# A minibinder for glycine cleavage system H protein

The target is glycine cleavage system H protein from Actinomycetes.

Target sequence: MIPEELRYTDEHAWVATKTDVLVRVGVTEYAQQQYGEVAAVRLPEVGDRVEVGAAVGEVDADDTADLYAPVSGEVVAVNDAVAEQADLLNSDPYGEGWLYEVEVDDPDALEALLDADAYQSITAA

Starting binder: SRRKRRIIDDIYDLINWLIYLIKRLIRTIKAGLSPENKKEIAKTYDLIVRAIIQIKDLIKELLQ

Predicted structure:
């Protein structure tokens, strides 16, 4: 499943726009399936600076996988529920399994993200 | 309804962000008026105003 209203990276992050500068970030269903059952998630902290393409967290599943920031900005919220219970990521990666929110430095950076069709092409190959 | 639930969720997100922005504004003012802090104060104030306007618009939409 690849929701049409979201934006994506080739590192399998999804981005939901809440405002022109406030975005929510998670991992796609495809990524969750590649990880296997996720046992733990290490999230950034509120107040942290994140830079597009940099590792900002981890997923512990069959192996440890890095989480890469889809945009540059300041972390303004984290999903404490998924940090406490990683099963939310396994069962609902686009909903309750969201990871963190970013106040984006440059709203034009959102235009560089992949739409659903472009992301589907990446996962289909 | 799914539309009303989405609007309510967006309002919650914006209110939480507004609270964060207010705390950031207070913290930055207390840290002093360096050039970096002055820029941060101005940015944060602008975002507070914009968040309030957007919350108002979402509440108005919810009540229709």
């Amino acid at each position: 499943m690849i929701p049409e209203e979201l934006r994506y990276t080739d590192e399998h992050a999804w981005v939901a726009t809440k405002t022109d500068v406030l975005v929510r970030v998670g991992v796609t269903e495809y990524a969750q399936q590649q990880y296997g059952e996720v046992a733990a998630v290490r999230l950034p902290e509120v107040g942290d600076r994140v830079e597009v393409g940099a590792a900002v967290g981890e997923v512990d599943a069959d192996d440890t996988a890095d989480l890469y920031a889809p945009v540059s900005g300041e972390v303004v919220a984290v999903n404490d529920a998924v940090a406490e219970q990683a099963d939310l990521l396994n069962s609902d990666p686009y909903g309750e399994g969201w990871l963190y929110e970013v106040e984006v430095d440059d709203p034009d950076a959102l235009e560089a993200l992949l739409d659903a069709d472009a992301y589907q092409s990446i996962t289909a190959a | 309804s799914r539309r009303k639930r989405r609007i309510i969720d967006d309002i919650y997100d914006l209110i939480n962000w507004l609270i964060y922005l207010i705390k950031r504004l207070i913290r930055t003012i207390k840290a002093g008026l360096s050039p970096e802090n002055k820029k941060e104060i101005a940015k944060t104030y602008d975002l507070i105003v914009r968040a309030i306007i957007q919350i108002k618009d979402l509440i108005k939409e919810l009540l229709q």

All structures and outcomes here are computed predictions, and none has been measured.

## The aromatic residues and flanking charges

The first variant combines L21K and R50E. Binder L21 grazes target E103, and binder R50 forms a salt bridge with target D20. The predicted verdict is greatly reduced binding, so the starting design remains the template, the best design so far. No reliable pose emerges. Glutamate may repel target D20, but its effect cannot be separated from that of L21K.

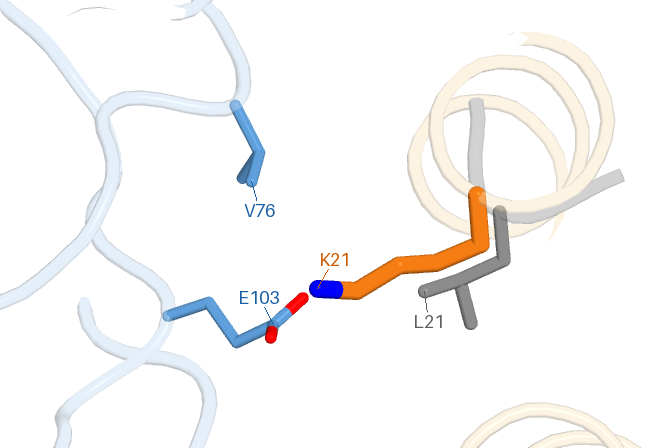
L21K overlaid on the template's pose near target V76 and E103, with the old side chain gray, the new one orange and target residues blue. Only one of the repeated predictions is pictured each time, with dashes for its possible hydrogen bonds; the text counts only contacts that most of the models share.

D10Y and Y20L replace an aspartate paired with target K18 and a tyrosine that lies against target V46, E74 and V76, hydrogen bonding to E74. With both in place, the binder is predicted to bind far more loosely, and the template stays. The model cannot place this variant with confidence. Losing the salt bridge, the ring or its hydroxyl could each contribute.

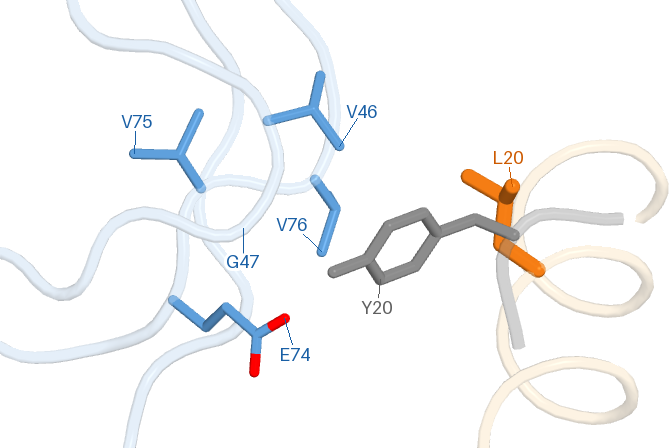
Y20L beside target V46, E74 and V76.

D10E lengthens the acid paired with target K18, while W17Y replaces a tryptophan that covers target T19, V21, L22, V76 and E103 and hydrogen bonds to E103. When they are introduced, predicted binding improves, and both join the template. Binder E10 has no lasting contact, and binder Q54 stops resting on target T19. Y17 keeps target L22, V76 and the E103 hydrogen bond. A smaller ring that still donates this bond may fit better, though neither mutation is tested alone.

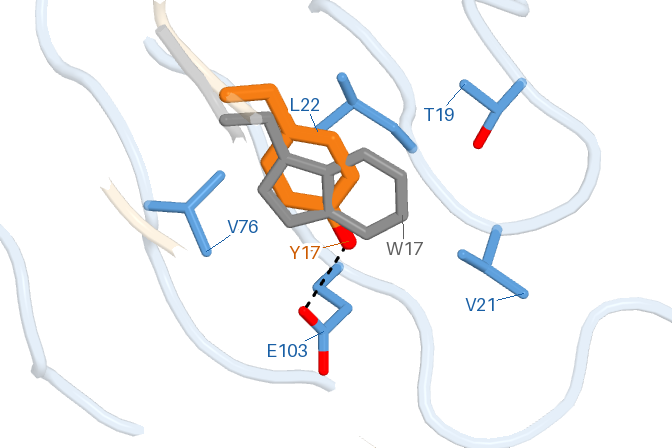
W17Y among target T19, V21, L22, V76 and E103.

R2E and K56R change binder residues with no stable hold on the target. The verdict is essentially unchanged predicted binding, and neither is kept. The new side chains also make no steady contact, which probably explains why even a charge reversal is tolerated.

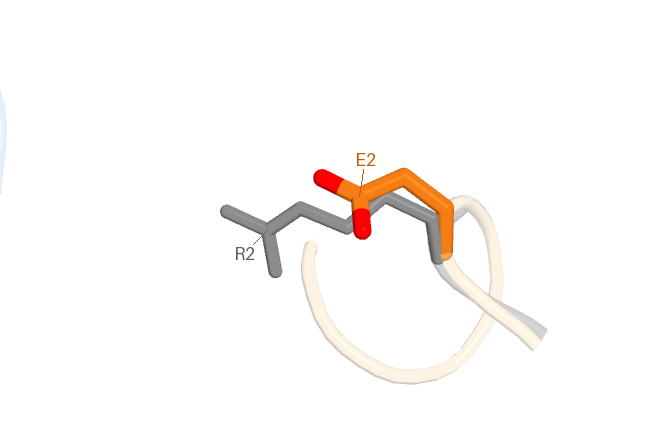
R2E, with no target residue close enough to show.

## Polar contacts and the surrounding surface

Y20F and K43F alter the tyrosine bonded to target E74 and a lysine that forms a salt bridge with target E103. This variant is expected to bind far more loosely and is dropped. Binder F20 still meets target V46 and V76 but cannot make the hydrogen bond, and F43 only brushes E103. Binder L47 also loses target E103, and binder E40 no longer sits near target E74. The target's acids seem to need polar partners, which phenylalanine cannot provide.

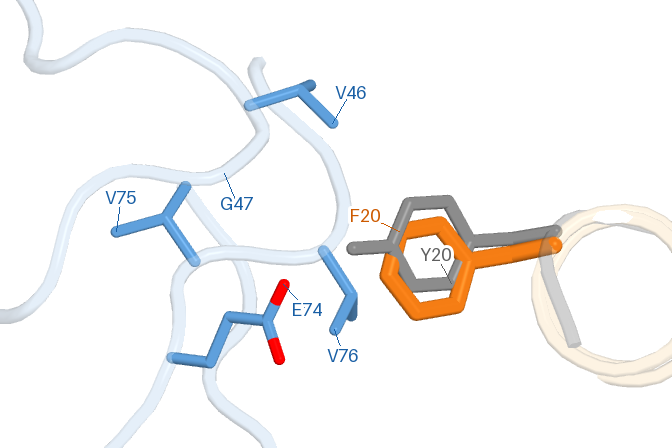
Y20F beside target V46, E74 and V76.

D13G and R50S replace an aspartate bridging target K18 and R24, close to target E101, and the arginine paired with target D20. When they enter the template, computed binding declines sharply, so both are discarded. Neither new residue holds a contact. The missing salt bridges are a likely cause, and glycine may also destabilize the first helix.

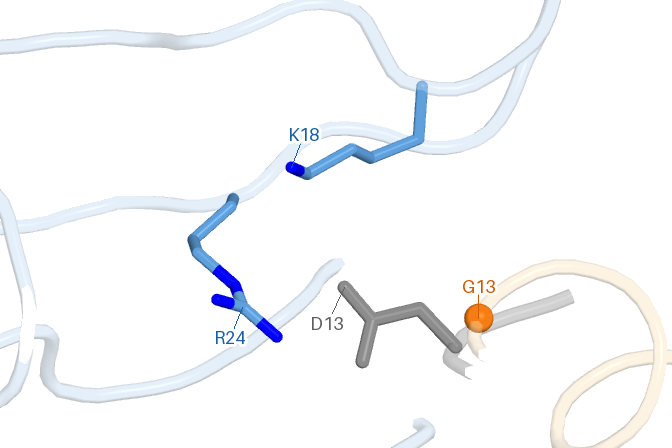
D13G near target K18 and R24.

N16E, S34D and A42K fall in the binder's first helix, loop and second helix, all without steady target contact. The predicted verdict is reduced binding, and the template stands. The new residues gain no partners, but binder Q54 loses a hydrogen bond to the backbone of target K18, and binder D13 is no longer near target E101. The pose may shift, though contacts at the mutated sites do not explain the result.

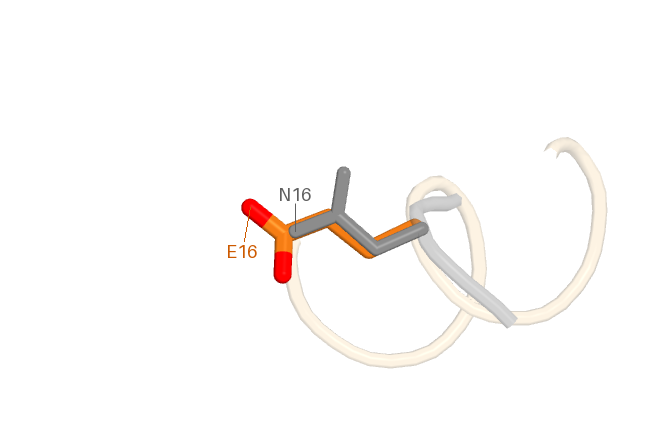
N16E, with no target residue in drawing range.

## The face opposite target E103 and D20

Y17F, L21A and R24F all change binder neighbors of target E103: Y17 hydrogen bonds to it, L21 grazes it, and R24 forms salt bridges with it and target E74. The resulting binder is predicted to bind much more loosely and is set aside. Its pose is uncertain. Removing both a hydroxyl and a positive charge plausibly leaves the acidic patch poorly matched.

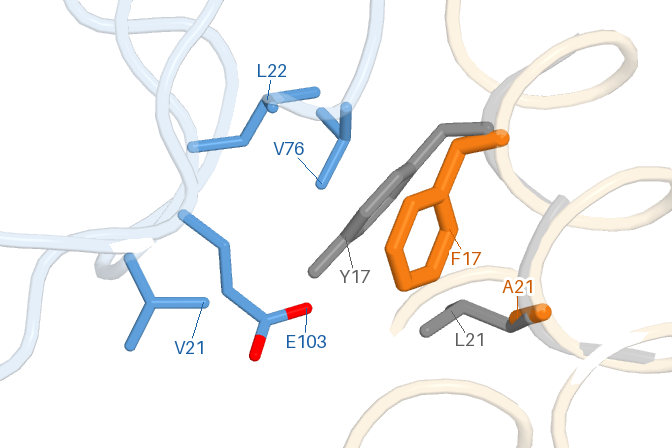
Y17F and L21A overlaid on the template's pose, with target V21, L22, V76 and E103.

Y17H, Y20E and R24Q replace the binder rings covering target L22, V46 and V76, and the arginine bridging target E74 and E103. When they are introduced, modelled binding falls steeply, and none is retained. There is no dependable pose to inspect. The variant probably sacrifices hydrophobic packing while bringing a negative charge toward target E74.

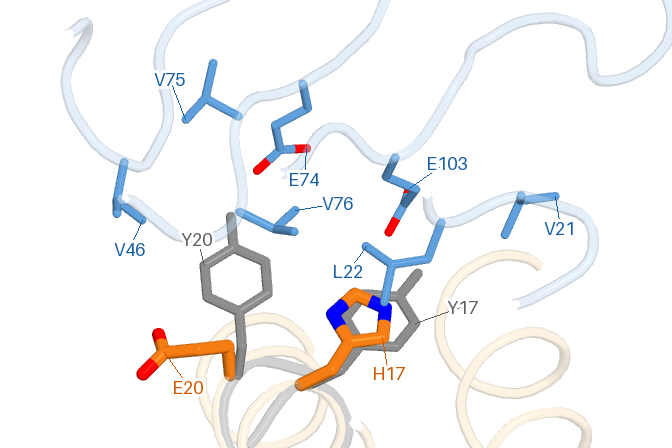
Y17H and Y20E overlaid on the template's pose, near target L22, V46, E74, V76 and E103.

R50K changes the partner of target D20, and K56Q changes a binder residue with no regular contact. The verdict is improved predicted binding, and this variant becomes the template. Binder K50 preserves the salt bridge, while Q56 remains unengaged. Lysine may suit this target loop better, but the contacts show no clear reason for the gain.

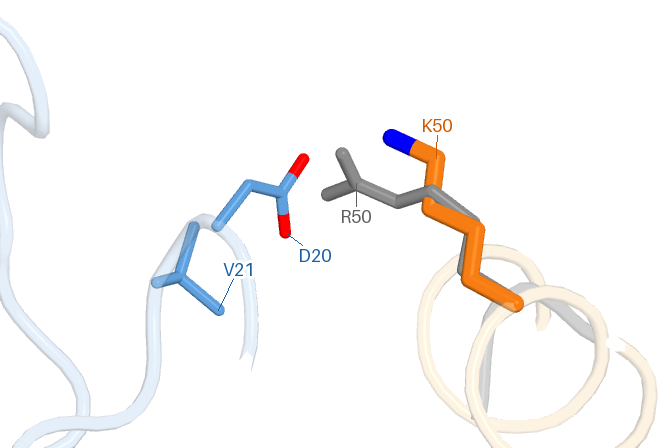
R50K beside target D20 and V21.

L14M, R24F and L47G come next. Binder L14 skims target K18 and T19, binder R24 bridges target E74 and E103, and binder L47 rests on target V21 and E103. With these mutations, the binder is expected to hold the target far more loosely, so the template is unchanged. No trustworthy pose results. Both variants containing R24F fare badly, suggesting that the arginine matters, although glycine here could also cost packing and helix stability.

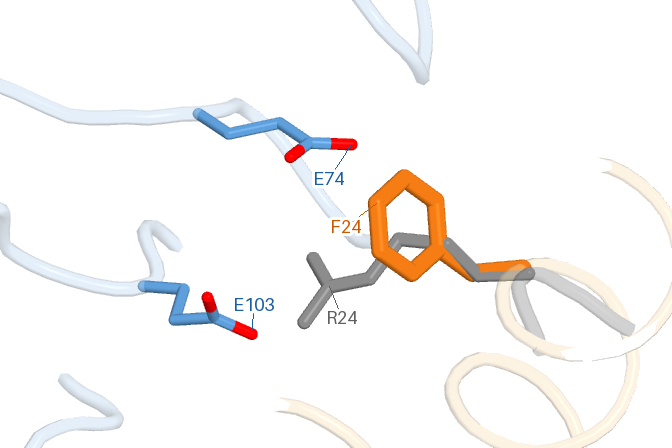
Binder R24F overlaid on the template's pose, facing target E74 and E103.

## The rim near target E74 and the outer positions

Y12M, E40Q and A51V change a binder glutamate near the like-charged target E74, plus positions 12 and 51, which lack steady contacts. When they are added, predicted binding improves, and all three carry forward. Binder Q40 lightly touches E74, while M12 and V51 find no partner. Relief of charge repulsion is a reasonable explanation, though E40Q is not isolated.

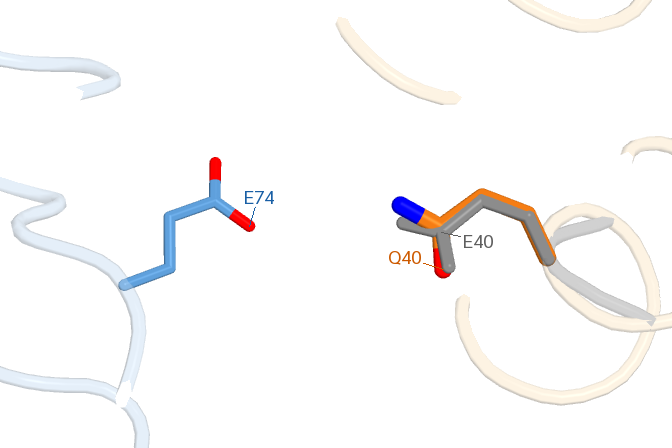
E40Q next to target E74.

I19T and I53K replace binder isoleucines that do not consistently reach the target. This binder is predicted to bind about as before, and the template stays. Neither polar replacement engages the target, so hydrophobic bulk here appears unnecessary for the interface.

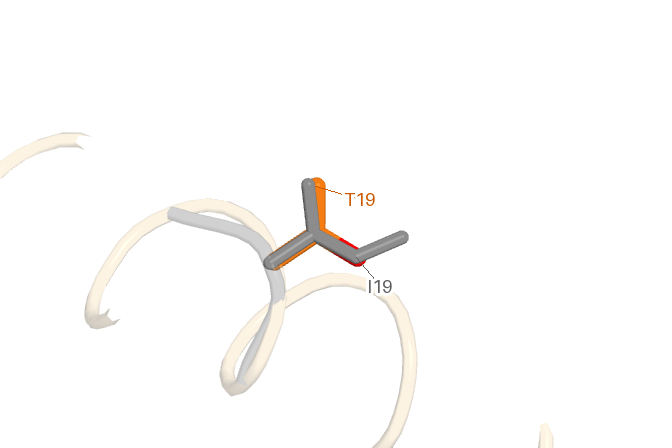
I19T, with no target residue near enough to draw.

D9S, K39A and T44D also alter binder positions without lasting contacts. The computed verdict is roughly unchanged binding, and they are not carried forward. The replacements make no steady contacts either. Binder L47 loses its packing against target E103, which suggests that this particular contact is dispensable.

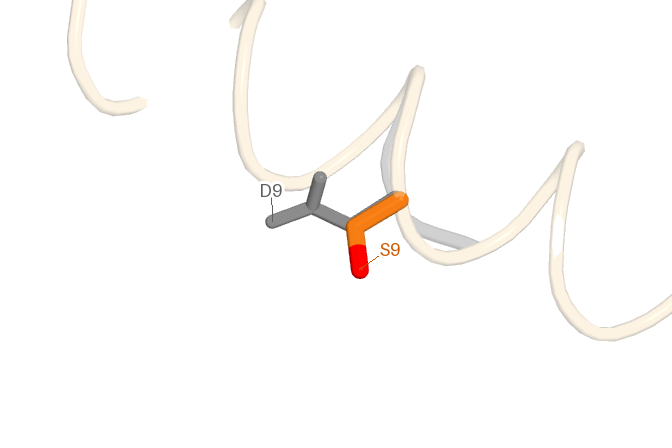
D9S, with no target residue close enough to appear.

## The patch around target V21 and the binder loop

Y17W and K50R restore starting residues. Binder Y17 lies against target L22, V76 and E103, hydrogen bonding to the last, and binder K50 pairs with target D20. When both are introduced, predicted binding declines greatly, and the template is kept. W17 retains those contacts and adds target V21, and R50 keeps the salt bridge. However, binder L47 loses V21, and binder Q54 loses its bond to the target K18 backbone. The larger ring may displace the second helix, though the arginine could share responsibility.

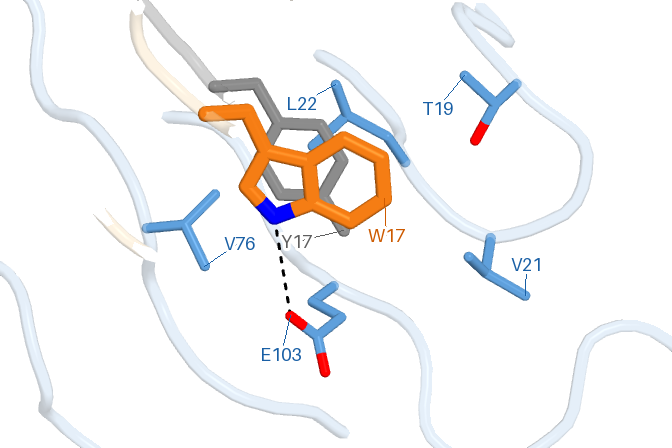
Y17W among target T19, V21, L22, V76 and E103.

L33M and V49S sit in the binder's loop and second helix, neither in steady contact with the target. The variant is expected to bind much as before and is not adopted. Both new residues likewise stay out of the interface, the likely reason so little changes.

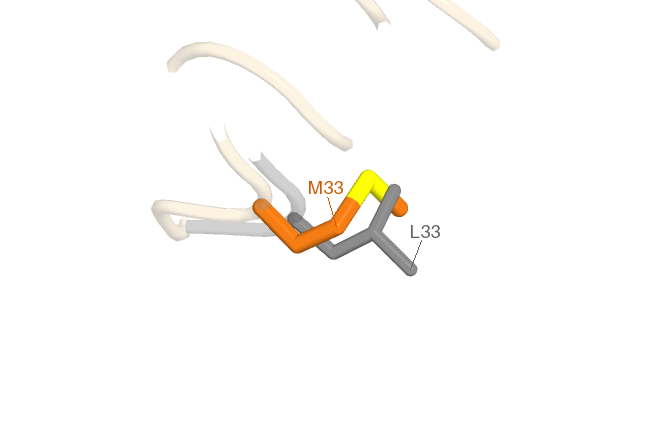
L33M, with no target residue within drawing distance.

## The whole interface

The best design carries D10E, Y12M, W17Y, E40Q, R50K, A51V and K56Q. Its interface is confidently modelled, and it is predicted to bind far better than the starting binder.

Final binder: SRRKRRIIDEIMDLINYLIYLIKRLIRTIKAGLSPENKKQIAKTYDLIVKVIIQIQDLIKELLQ

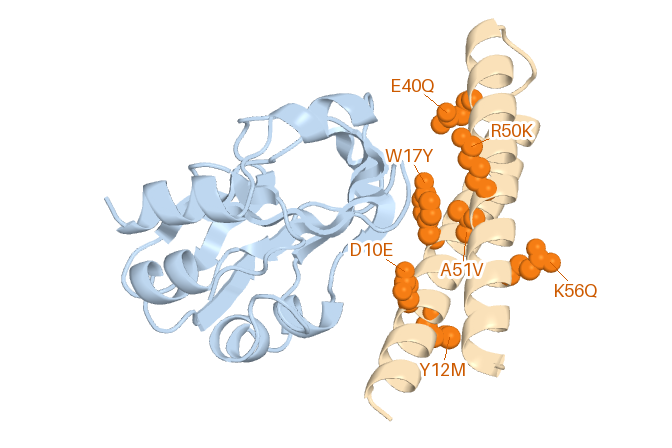
The final complex, with the target pale blue, the binder pale orange and side chains that differ from the start as orange spheres.

The predictions favor tyrosines at binder positions 17 and 20, whose rings cover target L22, V46 and V76 while their hydroxyls bond to target E103 and E74. Around them, they favor complementary charges: binder R24 facing target E74 and E103, binder K43 facing target E103, binder K50 facing target D20, and binder D13 facing target K18 and R24. Hydrophobic binder L47 rests on target V21, polar binder Q54 bonds to the target K18 backbone, and a neutral residue appears preferable at binder position 40.

Because the mutations come in groups, their individual roles are inferred. Taken together, the predictions argue against stripping hydroxyls or charges from these contacts, putting acids opposite target D20 or E74, placing glycine at contacting helix positions, and restoring binder W17 and R50 together. Positions outside the interface often tolerate change, but can still affect predicted binding.